# Minibinder design against a Bacteroidota Arm DNA-binding domain-containing protein

Target sequence: MNIKRNIIFALESRKKNGVPITENVPIRMRVIFASQRIEFTTGYRIDTAKWDADKQRVKNGCTNKLKLSASEINADLLRQYTEIQNIFKEFEVQNVLPTPAQIKDSFNARMKD

Starting binder: MSFTFEEILAQIFEAVQEDPEKLAAYKLFLEMRGLFERMFERLKGRASESEILAYLLEIIDDVYRDQQ

Predicted structure:
């Protein structure tokens, strides 16, 4: 079985008094498959000016509010991406189409360690 | 300064325990505690206890909003 999926990282758009918030914005992971959508918090926040939306990563040399580096944040985003891909590969090997709840539970189990 | 991740979790619990929605978000946050514990270990000695606590409380709010 081959399960078509799209995994993206994007900033959560928020506004304060009609003005877009540009500092300390949450980074979200969005998993799209079988016309369904799952949203995950990545645990990271970044300023919009420091986010490369085309590459879906924190710009090199930047840090967040807690002084976590671009390399530290981007490594963990890549880890989360890889874990999602591995979860889908497990369902493909079993020839089972997962539900959103199954994907979410599997990812949370991997992040608990 | 010497503080542990368990002490941070206890402070978060005290901050959210009287708000059922925030307490539910805290329980969901704990499902990913390994991620946050590794983040805490990277920050220890680089950020203050109060800065780490404030940041993790923001993340719990993000978890809550993701469930809405």
């Amino acid at each position: 079985m081959n399960i078509k999926r799209n995994i993206i990282f994007a900033l959560e758009s928020r506004k304060k008094n009609g003005v877009p918030i540009t500092e300390n914005v949450p980074i979200r992971m969005r998993v799209i498959f079988a016309s369904q959508r799952i949203e995950f918090t990545t645990g990271y926040r970044i300023d919009t000016a420091k986010w490369d939306a085309d590459k879906q990563r924190v710009k090199n040399g930047c840090t967040n509010k807690l002084k976590l580096s671009a390399s530290e944040i981007n490594a963990d985003l890549l880890r989360q991406y890889t874990e999602i891909q591995n979860i889908f590969k497990e369902f493909e090997v079993q020839n089972v189409l997962p539900t959103p709840a199954q994907i979410k539970d599997s990812f949370n189990a991997r992040m608990k360690d | 300064m010497s503080f542990t991740f368990e002490e941070i979790l206890a402070q978060i619990f005290e901050a959210v325990q009287e708000d059922p929605e925030k307490l539910a978000a805290y329980k969901l946050f704990l499902e990913m505690r390994g991620l946050f514990e590794r983040m805490f270990e990277r920050l220890k000695g680089r950020a203050s206890e109060s800065e780490i606590l404030a940041y993790l409380l923001e993340i719990i709010d993000d978890v809550y909003r993701d469930q809405q």

All structures and binding effects described here are computed predictions, not measurements.

## Helix 3 and the target's strands

The first mutant, E58M+D62N, underperformed the starting design in silico. Binder E58 had hydrogen-bonded to target N24, rested against R45 and paired with K65, while binder D62 had formed salt bridges with target R14 and R45. Without these acids, the binder could not be placed reliably. This basic patch probably needs negative charge opposite it, although the two mutations were not separated.

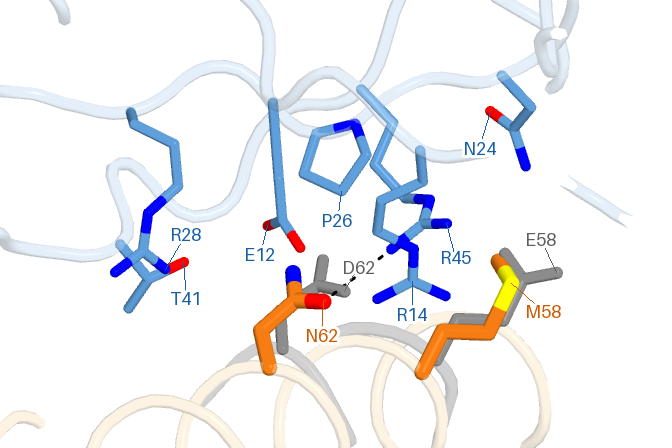
E58M+D62N near target R14, N24 and R45, with old side chains gray, new ones orange and target residues blue. Throughout, dashed lines are the polar contacts of just the one model drawn; a bond that most other predictions lack is treated as absent in the text.

Y55F+E58A was also predicted to impair binding, and it too gave no dependable model of the complex. Binder Y55 had hydrogen-bonded to the backbone of target G43 and R45 while lying against R45 and L66. Phenylalanine lacks the hydroxyl for those bonds and alanine lacks the charge of E58, so either loss could have been responsible.

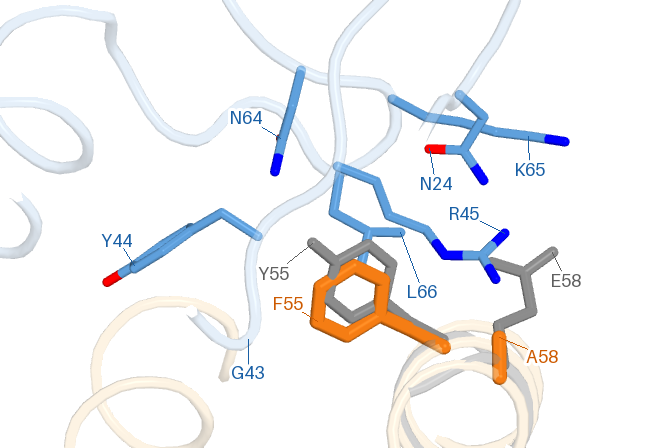
Y55F+E58A with target N24, G43, R45, K65 and L66.

V63T left predicted binding about the same. Threonine, similar to valine in shape, sat against target T41 as before, with no evident gain from its hydroxyl. The starting design remained the current lead.

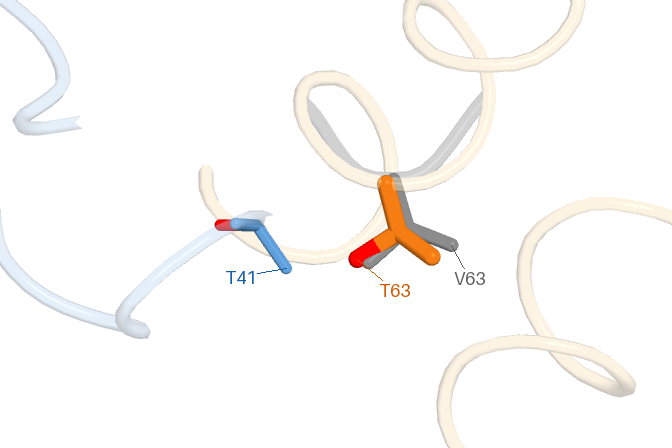
V63T beside target T41.

## Helix 2 and the target's L66 loop

M32Q+L43A was expected to be a far stronger binder and became the current lead. Binder Q32 kept the methionine's contact with target M111 and added a hydrogen bond to N108. Binder A43 still touched target L66 but no longer reached L68.

Nearby, binder R42 gained a salt bridge with target D76, and binder M39 and R46 settled against target L66 and K67, respectively. Binder E58 lost its pairing with target K65. The smaller alanine may have let helix 2 seat better, but its share cannot be separated from that of the glutamine.

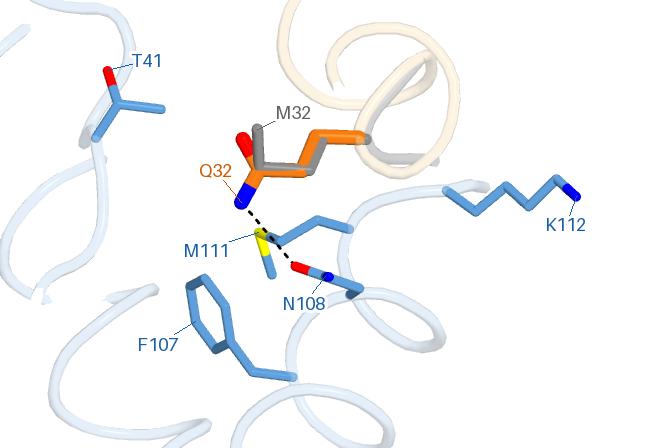
M32Q with target N108, M111 and neighboring residues.

I52L, in helix 3, performed on a par with the current lead in silico and was not kept. Both isomers leaned on target L66, and small contact shifts along helix 2 brought no net advantage.

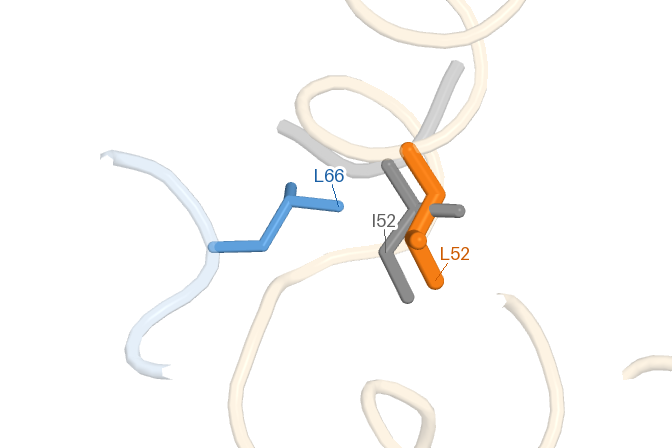
I52L next to target L66.

R42H+A43V was predicted to impair binding severely. Histidine, shorter than arginine and mostly neutral, lost the salt bridge to target D76 and only grazed L68 and E72. Valine reached both target L66 and L68, yet binder Q32 lost its hydrogen bond to target N108. The missing charge, the added bulk or both may have unsettled helix 2.

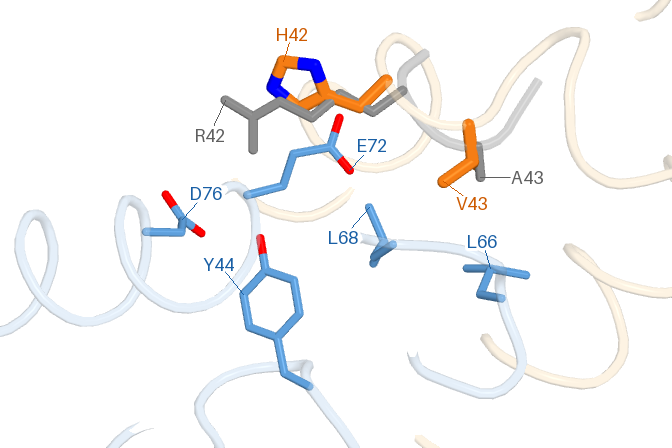
R42H+A43V among target Y44, L66, L68, E72 and D76.

## Helix 3 from target G43 to R14 and R28

Y55L underperformed the current lead by a wide margin in silico. Leucine preserved the contact with target L66 but gave up the hydrogen bonds to the G43 and R45 backbone, along with the packing against R45. Binder I59 also lost touch with target R45. This single mutation suggested that a hydrophobic side chain alone is not enough here: tyrosine offers both a flat ring and a hydroxyl that reaches the backbone.

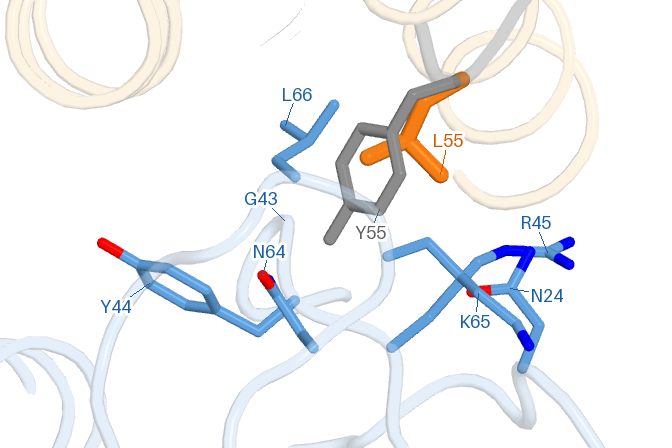
Y55L with target G43, R45 and L66.

Y55W+R65W was expected to be a weaker binder. Binder W55 retained a hydrogen bond to the backbone of target G43 and contact with L66, but no longer engaged R45. Binder W65 lay against target R14 as the arginine had, without the like charge. The loss at R45 echoed Y55L and may explain the result, though the second tryptophan could also have contributed.

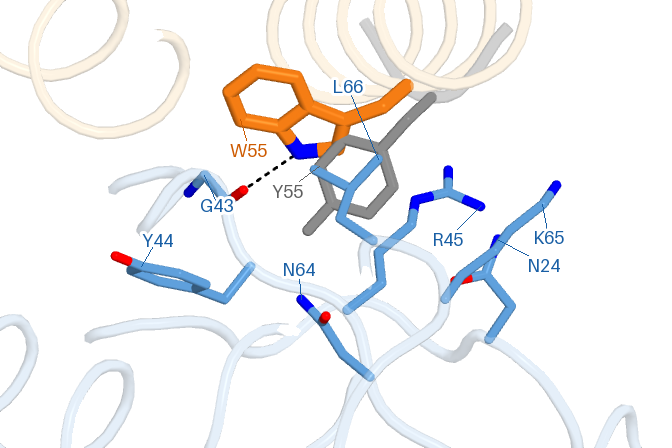
Y55W with target G43, R45 and L66.

For L30M+R65E, the prediction was much weaker binding. Binder L30 had only brushed target K112, and methionine found no stable partner. Glutamate at binder position 65 might have been expected to pair with target R14, but it hardly reached the residue that arginine had packed against. Binder Q32 and M39 also lost contact with target M111 and G43, respectively. Removing a like-charge pair was evidently no guarantee of improvement, though neither mutation was tested alone.

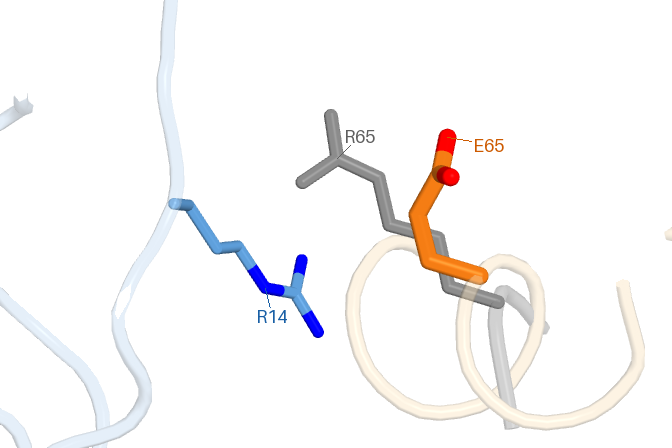
R65E near target R14.

D66A strongly outperformed the current lead in silico and replaced it. The aspartate had formed a salt bridge with target R28 but also sat near the acidic E12. Alanine gave up both interactions and fitted against target E39 and F40. Binder D61 gained a salt bridge with target R14, and binder Y55 a hydrogen bond to target N64. A small neutral side chain probably suited this spot because it packed against the strand without bringing a charge near the target's acids.

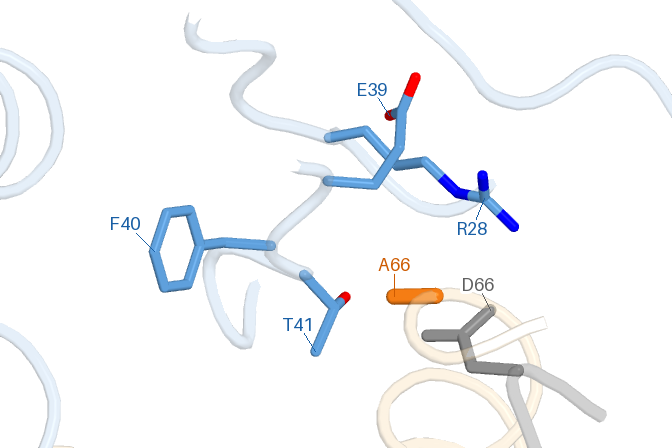
D66A among target R28, E39, F40 and T41.

## Around target G43 and the N108 helix

M39I+I59V was predicted to improve binding and became the current lead. In helix 2, binder M39 had touched target Y44 and L68, whereas isoleucine touched G43 and Y44. In helix 3, binder V59 stayed on target G43 but lost the isoleucine's contact with R45, and the bond from binder Y55 to target N64 disappeared. Compact branched side chains may fit well over a glycine, but the contacts did not clearly explain the gain or show which mutation supplied it.

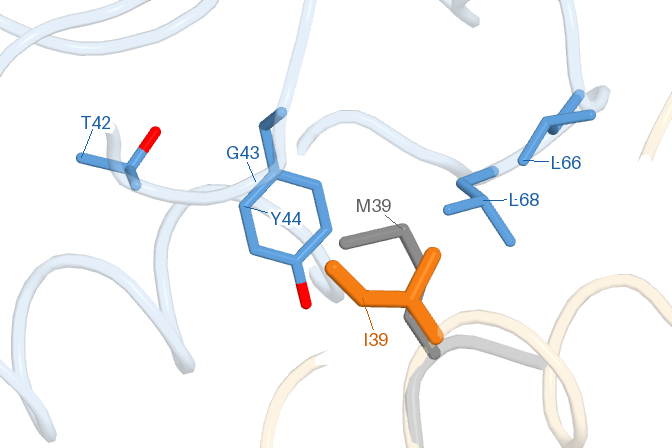
M39I with target G43, Y44 and L68.

E31L made no appreciable difference in silico. It exchanged a hydrogen bond to target N108 for nonpolar contact with the same residue, apparently an even trade.

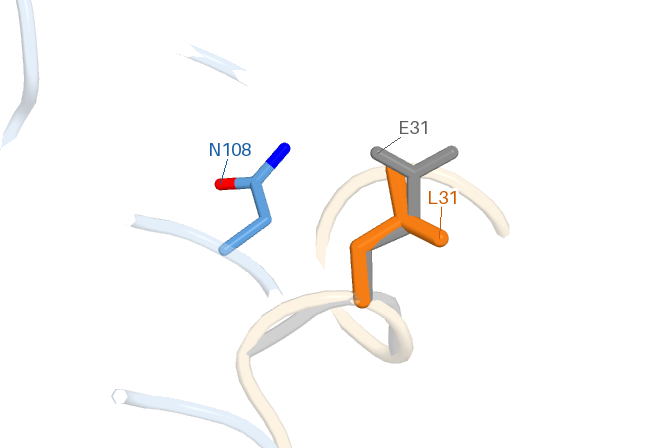
E31L beside target N108.

F36H was expected to bind about as well as the current lead. Phenylalanine had rested on target G43, and histidine made only glancing contact, so that packing seemed to contribute little.

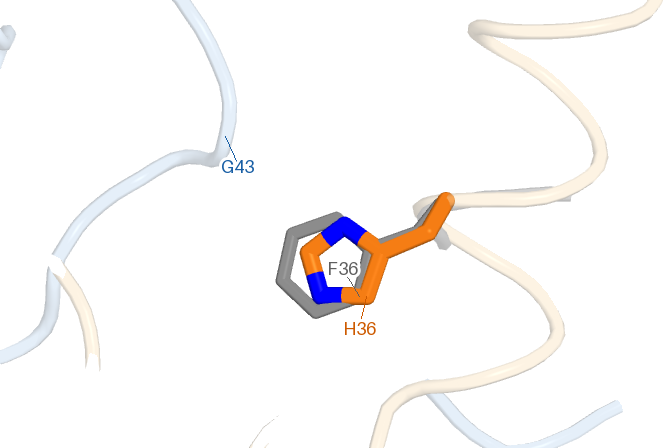
F36H near target G43.

With E31L+Q67N, predicted binding again held level. Leucine lay against target N108 as before, and the shorter amide at binder position 67, near the end of helix 3, preserved the hydrogen bond to target K104.

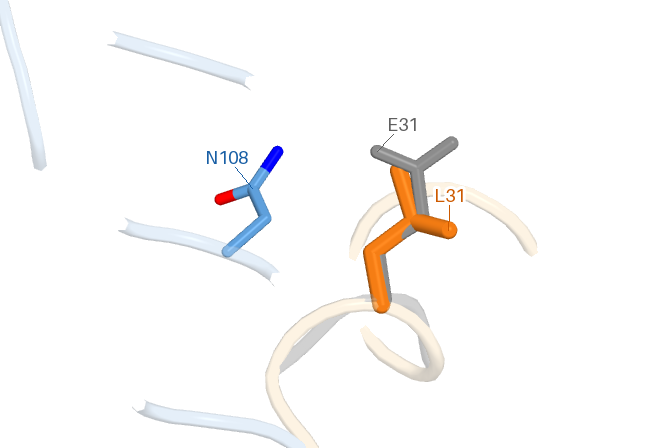
E31L with target N108.

A25G+R33K neither outperformed nor underperformed the current lead in silico. Binder position 25 had no lasting target contact with either residue, and lysine, like arginine, only skimmed target M111 and K112. Both positions appeared peripheral.

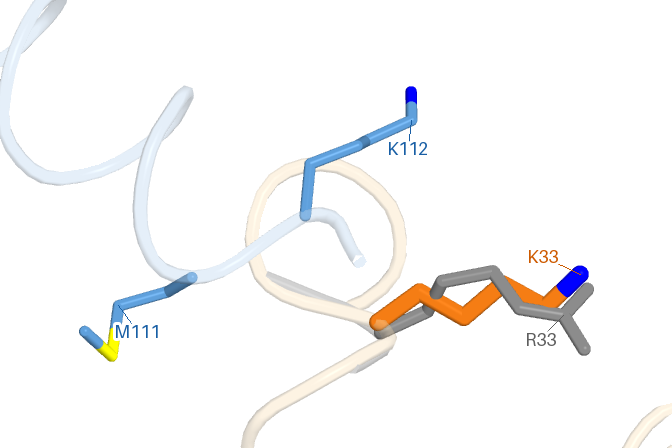
R33K near target M111 and K112.

E31Q likewise left predicted binding essentially unchanged. Glutamine kept the hydrogen bond to target N108 and added some packing against it, which suggested that the charge at binder position 31 was dispensable. The current lead stayed as it was.

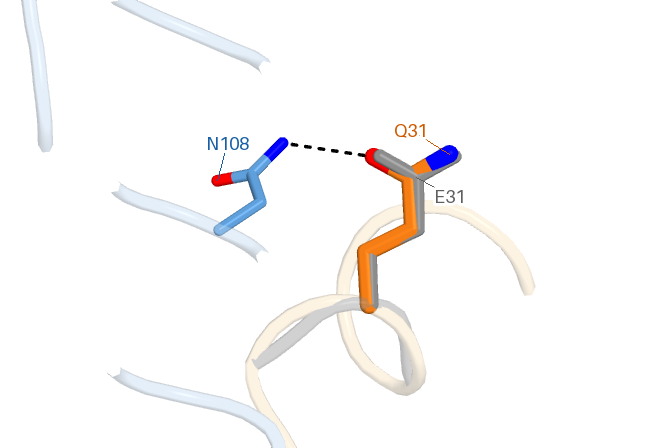
E31Q next to target N108.

## The assembled interface

The best design overall carried M32Q+L43A+D66A+M39I+I59V. It was expected to be a far stronger binder than the starting design, and its interface was modelled with confidence.

Final binder: MSFTFEEILAQIFEAVQEDPEKLAAYKLFLEQRGLFERIFERAKGRASESEILAYLLEVIDDVYRAQQ

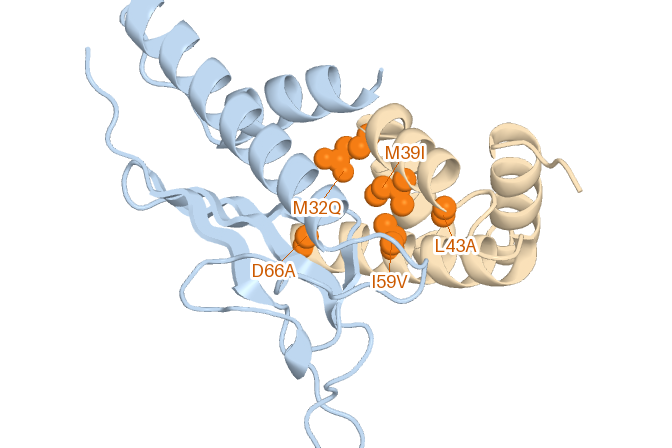
The final complex, with the target pale blue, the binder pale orange and side chains that differ from the start shown as orange spheres.

## What this target wants from a binder

On helix 3, the predictions favored tyrosine at binder position 55, bonded to the backbone of target G43 and R45 and packed against R45 and L66. They also favored acids at 58 and 62 facing target R45 and R14, although these were only removed in double mutants. Binder position 66 did much better with alanine than aspartate against target E39 and F40. Arginine at binder position 65 looked worth keeping, since in the final model it packed against target R14 and paired with E12.

On helix 2, the favored set, inferred from paired mutations, was glutamine at 32 for target N108 and M111, arginine at 42 for target D76, and alanine at 43 against target L66. Binder I39, together with V59 from helix 3, covered target G43. Binder G34 and L35 made backbone hydrogen bonds near target M111, and binder R46 paired with target E72, but these positions were never varied.

The predictions argued against replacing binder Y55, stripping the acids that face the target's arginines, combining histidine at 42 with a larger residue at 43, or judging a charge by a single neighbor. Binder positions 25, 31, 33, 36, 52, 63 and 67 tolerated the substitutions tried but offered no predicted gain.